# Design review: a nanobody against a Chloroflexota cold shock domain protein

The target is a cold shock domain-containing protein from a Chloroflexota bacterium.

Target sequence: MLLVSPRSATMLRVVNLPSRTDRATCRSLFGKRLEVPVTTGTIKKVVADRGFGFIAAEDAKEYFFHRGGLDSSLDFDRLTGGERVEFEIEASAKGPRANRVRSA

Starting nanobody, numbered sequentially along the chain: QVQLVETGGGLVQPGGSLKLSCAASGSISSFDAMGWYRQAPGKQRELVATMIPGYEPRSEDSVKGRFTISRDNAKNTVYLQMNSLKPEDTAVYYCNAFDLLNPGQEYWGQGTQVTVSS

Modelled complex:
Amino acid sequence: MLLVSPRSATMLRVVNLPSRTDRATCRSLFGKRLEVPVTTGTIKKVVADRGFGFIAAEDAKEYFFHRGGLDSSLDFDRLTGGERVEFEIEASAKGPRANRVRSA
Amino acid sequence: QVQLVETGGGLVQPGGSLKLSCAASGSISSFDAMGWYRQAPGKQRELVATMIPGYEPRSEDSVKGRFTISRDNAKNTVYLQMNSLKPEDTAVYYCNAFDLLNPGQEYWGQGTQVTVSS
Repeated sequence: MLLVSPRSATMLRVVNLPSRTDRATCRSLFGKRLEVPVTTGTIKKVVADRGFGFIAAEDAKEYFFHRGGLDSSLDFDRLTGGERVEFEIEASAKGPRANRVRSA
Repeated sequence: QVQLVETGGGLVQPGGSLKLSCAASGSISSFDAMGWYRQAPGKQRELVATMIPGYEPRSEDSVKGRFTISRDNAKNTVYLQMNSLKPEDTAVYYCNAFDLLNPGQEYWGQGTQVTVSS
């Protein structure tokens, strides 16, 4: 299945039949966007002077995040620990990291 | 077990240069986020420079343009190049590391003295 756009419509040729669904839209049967895992957690530690921190996730693991991985809904300079967040788990050579971290 | 050992400190005249080294024992992956701090007499320890894999190295404003952090992965060593030294740079310099494979695990070296004096 393919990496594709979301919303729904298809297709190259209209006359053909049905469409494939995407997105979300490439997520139905073709799945997904290979599906970056999403989870929730709580900001555990903020190393403010260095611009990064760690999240204690509901899967019982801790994940590194960088200020550059925060969604615009969060302000790194206002984080103190204890904030509930959602984030995507991003694989890396050094193990999984949190990205697209946002307020939950 | 990870240990950090700083070397390269000493006495230098104003305007001079020094290059500090921080050699790490253990796996190189244990040093994914490296930093240098300093503590002058009577003052709190302050960040000087930081290096996080995947991001540009950064020096703090107080030393920007004069100090540069760098890394030699083959030697498992992090450096702090210090140029245009001033008396106010006199401090004990500490190497710091965060192990990103074990988030929250932090390591400190014992420090090396840098004295800038005529």

All structures and binding outcomes here are predictions drawn from modeled interfaces, not measurements.

## Tyr55Leu + Asn96Asp

In the starting nanobody, Tyr55 of CDR2 rests against target His66, and Asn96 of CDR3 hydrogen-bonds to target Arg50. Changing them to leucine and aspartate reduces predicted binding.

Leu55 still meets His66, and Asp96 forms a salt bridge with Arg50. Binder Ala33 gains a backbone hydrogen bond to Arg50, while binder Tyr37 loses its bond to target Asp49. Either substitution could be responsible for the decline.

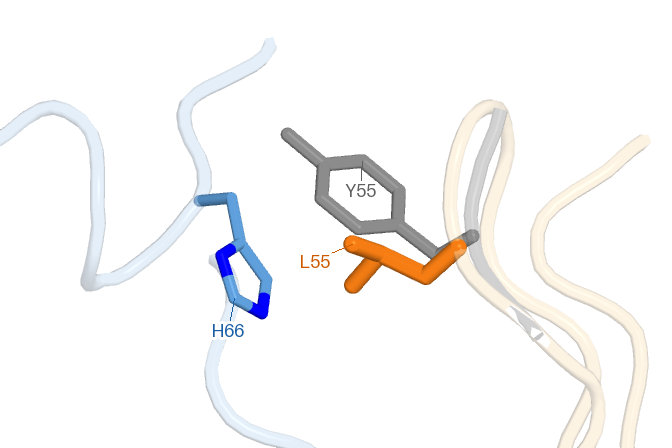
Tyr55Leu beside target His66, with the old binder laid onto the new pose, the old side chain gray, the new one orange and the target blue. Throughout, dashed lines are the polar contacts of just the one model drawn; the text goes by what most predictions agree on, which may be fewer bonds.

## Pro53Asp

Aspartate replaces Pro53, a CDR2 residue that only grazes target Arg97. The substitution is predicted to destabilize the complex.

The nanobody adopts a different pose, in which Asp53 contacts target Ser92 and makes backbone-mediated hydrogen bonds with Ala93 and Arg97. Losing proline's rigidity may contribute to the shift.

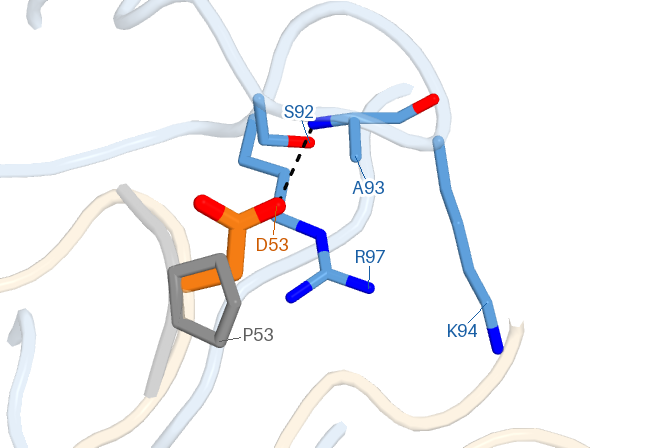
Pro53Asp with target Ser92, Ala93, Lys94 and Arg97, the old binder superimposed on the new pose.

## Pro103Ile

Pro103 of CDR3, which lies against target Phe54 and Glu62, becomes isoleucine. Predicted binding is essentially unchanged, and the starting design remains the parent.

Ile103 touches the same residues, suggesting that either nonpolar side chain can cover this patch.

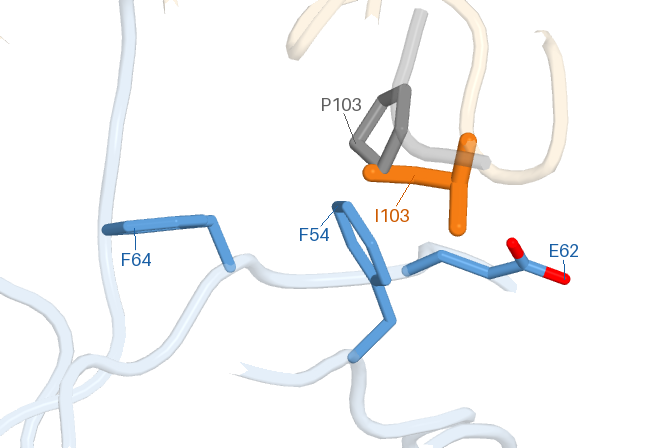
Pro103Ile near target Phe54, Glu62 and Phe64.

## Leu100Ala

Leu100 of CDR3 contacts the rings of target Phe54 and Phe64. With alanine in its place, predicted binding is improved, and this design becomes the parent.

Ala100 gives up those contacts and only brushes target Lys94. Elsewhere, binder Phe31 gains a backbone hydrogen bond to Lys94, and binder Asp32 a salt bridge with target Arg97. Less favorably, binder Arg71 approaches the like charge of Lys94, and binder Tyr37 loses its bond to target Asp49. The smaller side chain probably helps indirectly, letting CDR1 settle against the target.

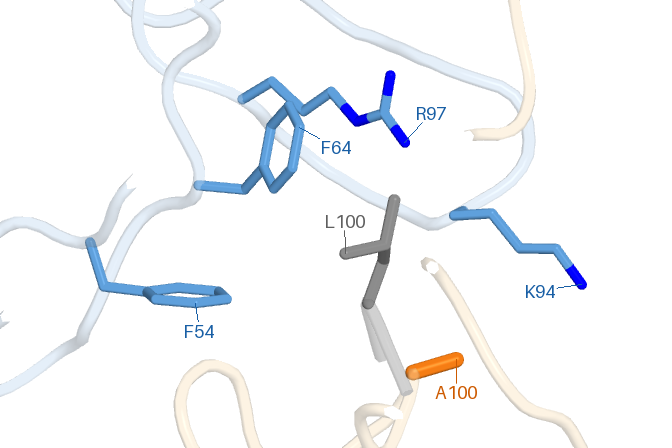
Leu100Ala with target Phe54, Phe64, Lys94 and Arg97.

## Thr50Ile

Thr50 of CDR2 both lies against target Arg50 and hydrogen-bonds to it. Isoleucine here is predicted to destabilize the complex severely.

The modeled pose is too uncertain to yield contacts. Isoleucine keeps threonine's branching but lacks its hydroxyl and is larger, so it likely removes a polar partner of the arginine and may crowd it.

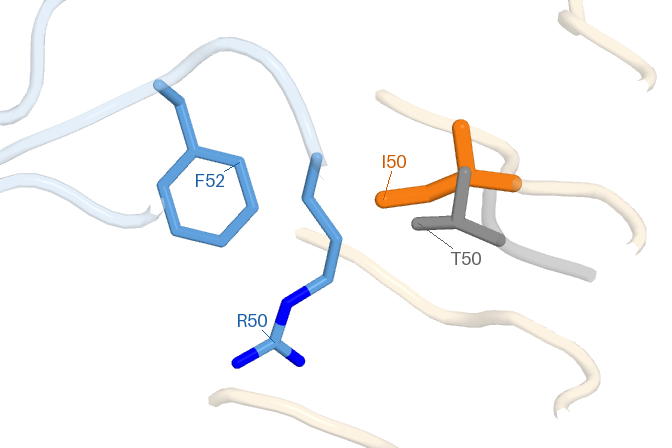
Thr50Ile beside target Arg50 and Phe52.

## Ile52Leu

This design swaps Ile52 of CDR2, which touches target Phe52 and Phe64, for its isomer leucine. Predicted binding is reduced.

Leu52 reaches the same rings. Binder Tyr55 gains a hydrogen bond to target His66, but binder Phe31 loses its backbone bond to target Lys94. Side-chain shape seems to matter here, perhaps because moving the branch point alters how the neighboring loops sit.

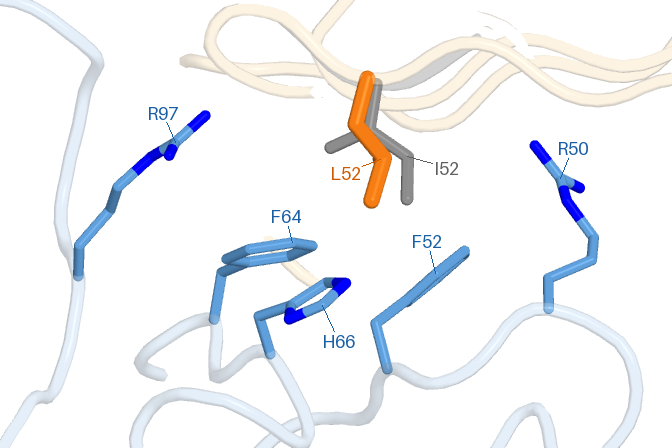
Ile52Leu among target Arg50, Phe52, Phe64, His66 and Arg97.

## Tyr55Gln

Glutamine takes the place of the CDR2 tyrosine that leans on target His66. The change is predicted to destabilize the complex.

Gln55 keeps that contact, but binder Ile52 leaves target Phe64 and meets Arg50, while binder Asp32 and Pro53 lose their packing against target Lys94. Together with the earlier leucine design, this suggests that an aromatic ring against His66 helps position CDR2.

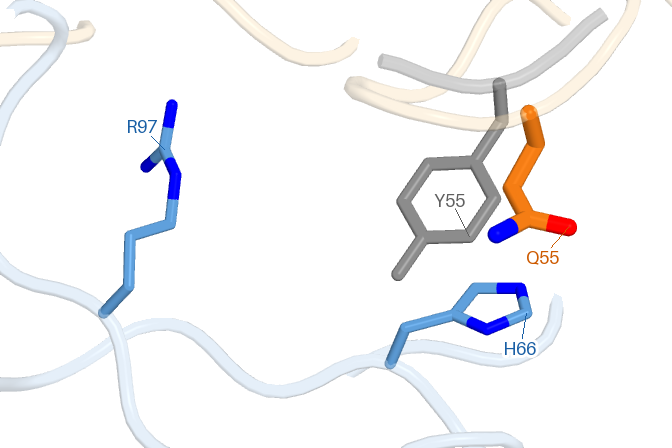
Tyr55Gln with target His66 and Arg97.

## Ser30Glu + Tyr55Gln

Ser30 of CDR1, hydrogen-bonded to target Lys94, becomes glutamate, and Tyr55, against target His66, again becomes glutamine. Predicted binding is greatly reduced.

No reliable pose emerges. Because Tyr55Gln alone costs less on the same parent, Ser30Glu appears to add to the loss. Glutamate complements lysine in charge, but may be too long for the space serine occupies.

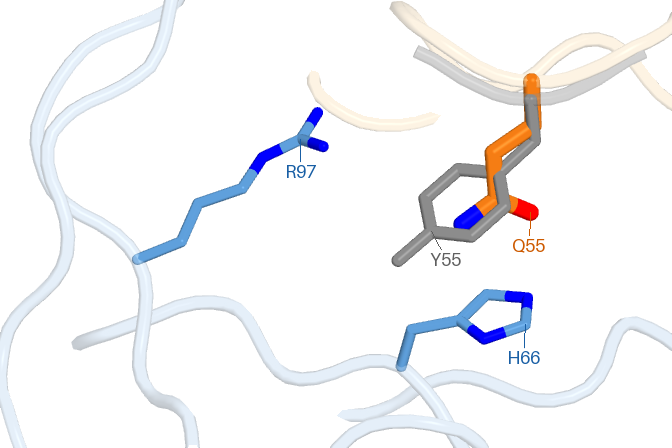
Tyr55Gln near target His66 and Arg97, with the variant laid onto the parent's pose.

## Phe31Ile

Phe31 of CDR1 engages target Lys94 through a backbone hydrogen bond. Substituting isoleucine reduces predicted binding.

Ile31 makes only glancing contact with Lys94, and neighboring Asp32 loses its salt bridge to target Arg97. A side chain can influence a backbone contact by shaping its loop, which is plausibly the role of this phenylalanine.

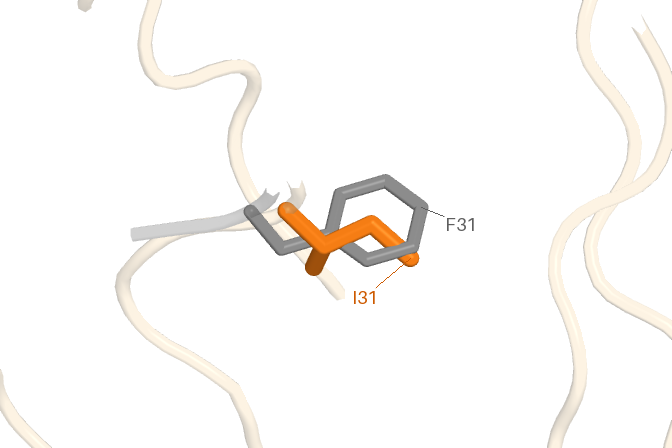
Phe31Ile, with no target residue close enough to be drawn.

## Phe31Ala + Asn96Arg

Alanine replaces binder Phe31, with its backbone bond to target Lys94, and arginine replaces binder Asn96, a hydrogen-bond partner of target Arg50. The pair is predicted to destabilize the complex strongly.

The nanobody cannot be placed with confidence. Arg96 could repel and crowd Arg50, and Ala31 could loosen CDR1, but this design does not separate the effects.

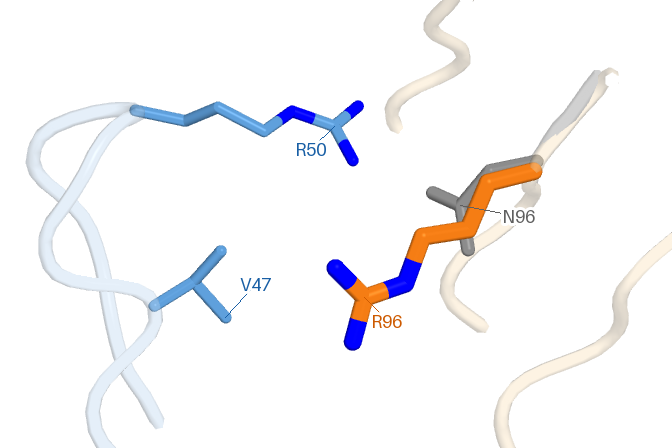
Asn96Arg near target Val47 and Arg50, with the variant superimposed on the parent's pose.

## Phe31Thr + Phe98Ile

Here binder Phe31, backbone-bonded to target Lys94, becomes threonine, while Phe98 of CDR3, nestled against target Phe52 and Phe54, becomes isoleucine. A large reduction in predicted binding follows.

The model offers no dependable contacts. Isoleucine probably covers the target's aromatic patch less well than a flat ring does, though the change at position 31 may also contribute.

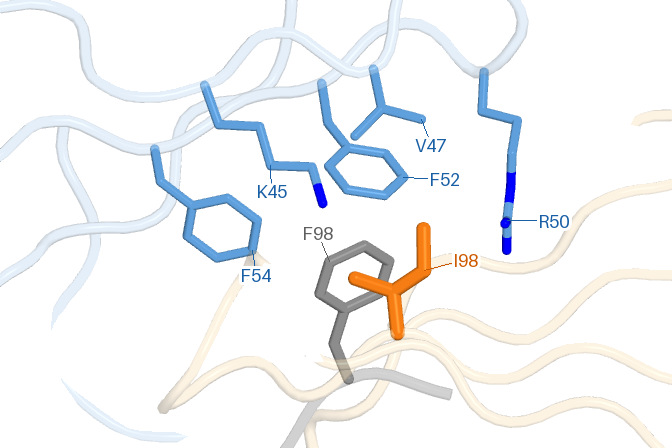
Phe98Ile with target Lys45, Val47, Arg50, Phe52 and Phe54.

## Ala100Trp

The parent's Ala100, in light contact with target Lys94, is enlarged to tryptophan. Predicted binding is reduced.

Trp100 lies along target Lys94, Gly95 and Arg97 and hydrogen-bonds to the Lys94 backbone, while binder Phe31 loses its own bond to Lys94. That bond is also absent with leucine at 100, so bulk here may gain local contacts at the expense of CDR1.

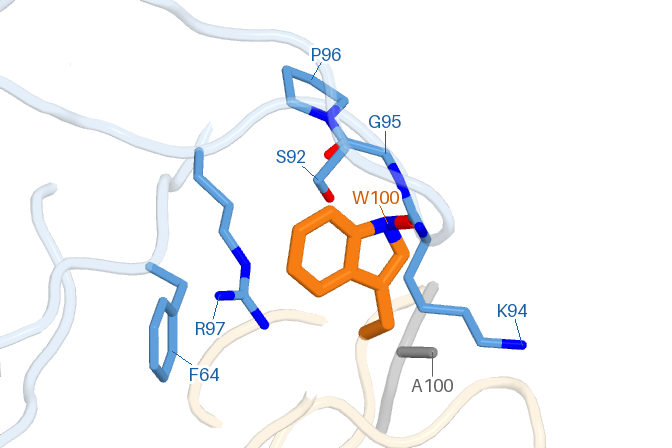
Ala100Trp with target Phe64, Ser92, Lys94, Gly95, Pro96 and Arg97.

## Phe98Tyr + Glu106Tyr

Two CDR3 residues become tyrosine: Phe98, which contacts target Phe52 and Phe54, and Glu106, which forms a salt bridge with target Lys45. Together they are predicted to destabilize the complex greatly.

The resulting pose is uncertain. Tyr106 cannot supply the negative charge, and the hydroxyl of Tyr98 may fit poorly among nonpolar rings. Either or both could account for the loss.

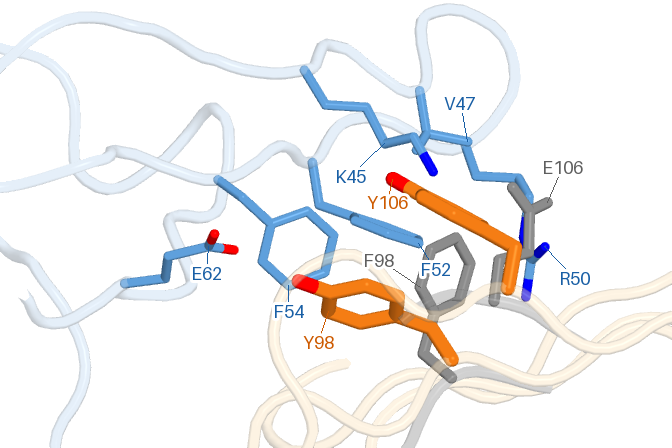
Phe98Tyr + Glu106Tyr laid onto the parent's pose, with target Lys45, Val47, Arg50, Phe52, Phe54 and Glu62.

## Phe98Leu + Ala100Ser

Leucine replaces binder Phe98, against target Phe52 and Phe54, and serine replaces binder Ala100, at the edge of target Lys94. Predicted binding is sharply reduced.

There is no trustworthy pose to inspect. Every design that alters Phe98 fares very poorly, which points to a need for that ring, although each also carries a second substitution.

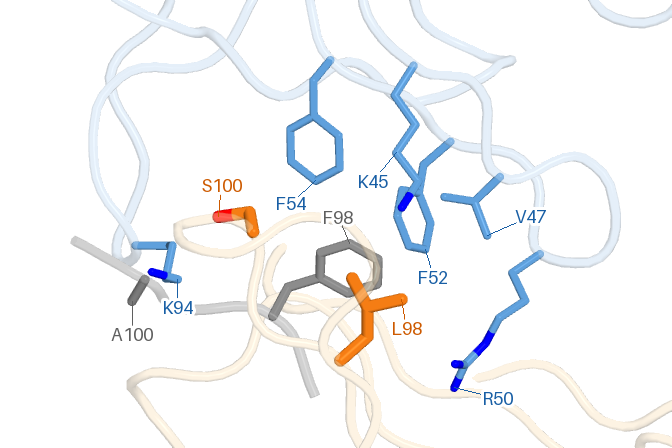
Phe98Leu + Ala100Ser with target Lys45, Val47, Arg50, Phe52, Phe54 and Lys94.

## Gly104Asp

Gly104 of CDR3 skims target Lys45, Phe54 and Glu62. An aspartate at this position is predicted to destabilize the complex severely.

Asp104 contacts target Lys44 and Phe54 and forms a salt bridge with Lys44, but it also sits near the negative charge of Glu62. That repulsion, perhaps with the loss of glycine's backbone freedom, likely outweighs the new bridge.

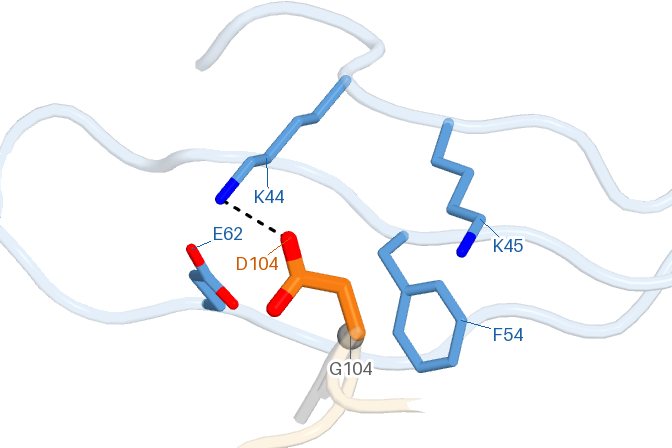
Gly104Asp among target Lys44, Lys45, Phe54 and Glu62.

## Glu106Ser

Binder Glu106, the salt-bridge partner of target Lys45, is shortened to serine. This single substitution greatly reduces predicted binding.

The model no longer settles on a credible pose. Serine has neither the charge nor the reach of glutamate, so the bridge to Lys45 is probably an important anchor for CDR3.

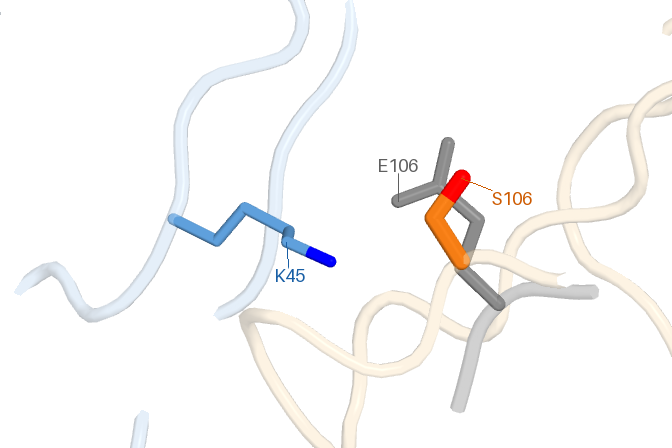
Glu106Ser beside target Lys45, with the variant laid onto the parent's pose.

## Pro53Asp + Glu56Lys

In CDR2, aspartate replaces Pro53, which in this parent touches target Lys94 and has a backbone hydrogen bond to target Arg97. Lysine replaces Glu56, which has no consistent target contact. The pair is predicted to stabilize the complex, and both substitutions are kept.

Asp53 lies against Lys94 and forms salt bridges with Lys94 and Arg97, while Lys56 finds no steady partner. Binder Ser29 takes over from Phe31 in backbone bonding to Lys94. Binder Asp32 trades packing against Lys94 for target Phe64, and binder Ile52 regains target His66.

The new salt bridges are a plausible explanation, but Pro53Asp alone reduces predicted binding in the starting design. The difference may come from Ala100, from Lys56 offsetting the added negative charge, or from both, so neither new substitution can take sole credit.

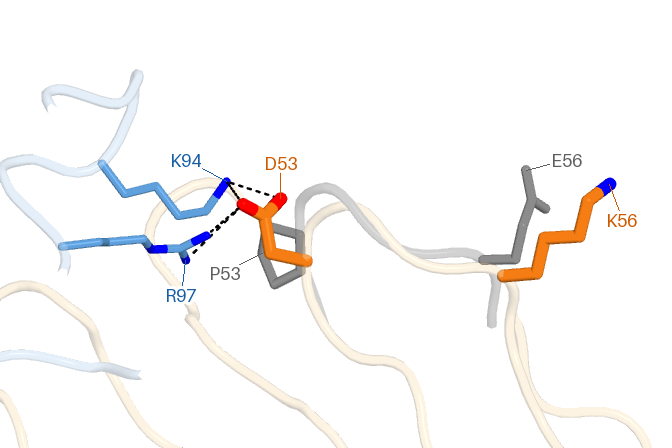
Pro53Asp + Glu56Lys with target Lys94 and Arg97.

## Pro53Asp + Glu56Lys + Leu100Ala

The best design overall carries these three substitutions. Its predicted binding is greatly improved over the starting nanobody, and its interface is modeled with moderate confidence.

Final sequence: QVQLVETGGGLVQPGGSLKLSCAASGSISSFDAMGWYRQAPGKQRELVATMIDGYKPRSEDSVKGRFTISRDNAKNTVYLQMNSLKPEDTAVYYCNAFDALNPGQEYWGQGTQVTVSS

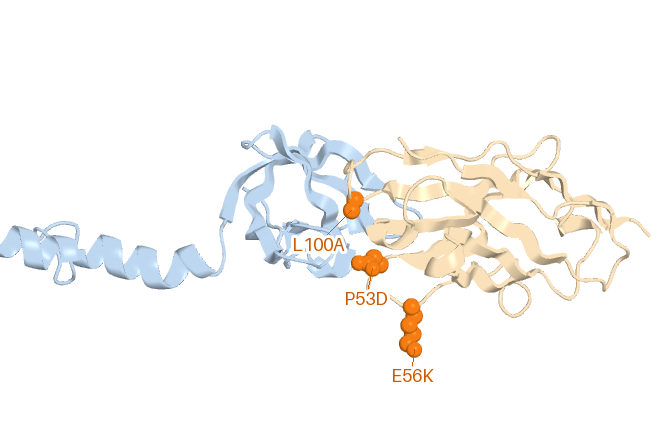
The whole final complex, with the target pale blue, the binder pale orange and the side chains that differ from the start as orange spheres.

## What this target wants from a binder

The predictions favor nonpolar cover for the target's aromatic strand surface, surrounded by well-placed polar partners. Binder Phe98 covers target Val47, Phe52 and Phe54 and is best retained, though it is never varied alone. Beside target Phe52 and His66, isoleucine is preferred to leucine at binder position 52, and tyrosine to glutamine at 55. Position 103 accepts proline or isoleucine.

Around that surface, the target's basic residues call for hydrogen bonds and negative charge. Target Arg50 is held by binder Tyr37, Thr50, Asn96 and the Met34 backbone, with a small hydroxyl-bearing side chain favored at binder position 50. Target Lys45 pairs with binder Glu106. Target Lys94 and Arg97 are met by binder Asp53, with Asp32 also bridging to Arg97, but Asp53 is supported only in the company of Lys56 and Ala100.

The predictions also favor keeping binder positions 100 and 104 small and retaining Phe31. They argue against removing the Thr50 hydroxyl or the Glu106 charge and against placing an acid near target Glu62. More tentatively, since the evidence comes from paired substitutions, they disfavor glutamate at binder position 30 and either charge at 96. An added contact is not enough on its own, as several designs gain one and still lose predicted binding.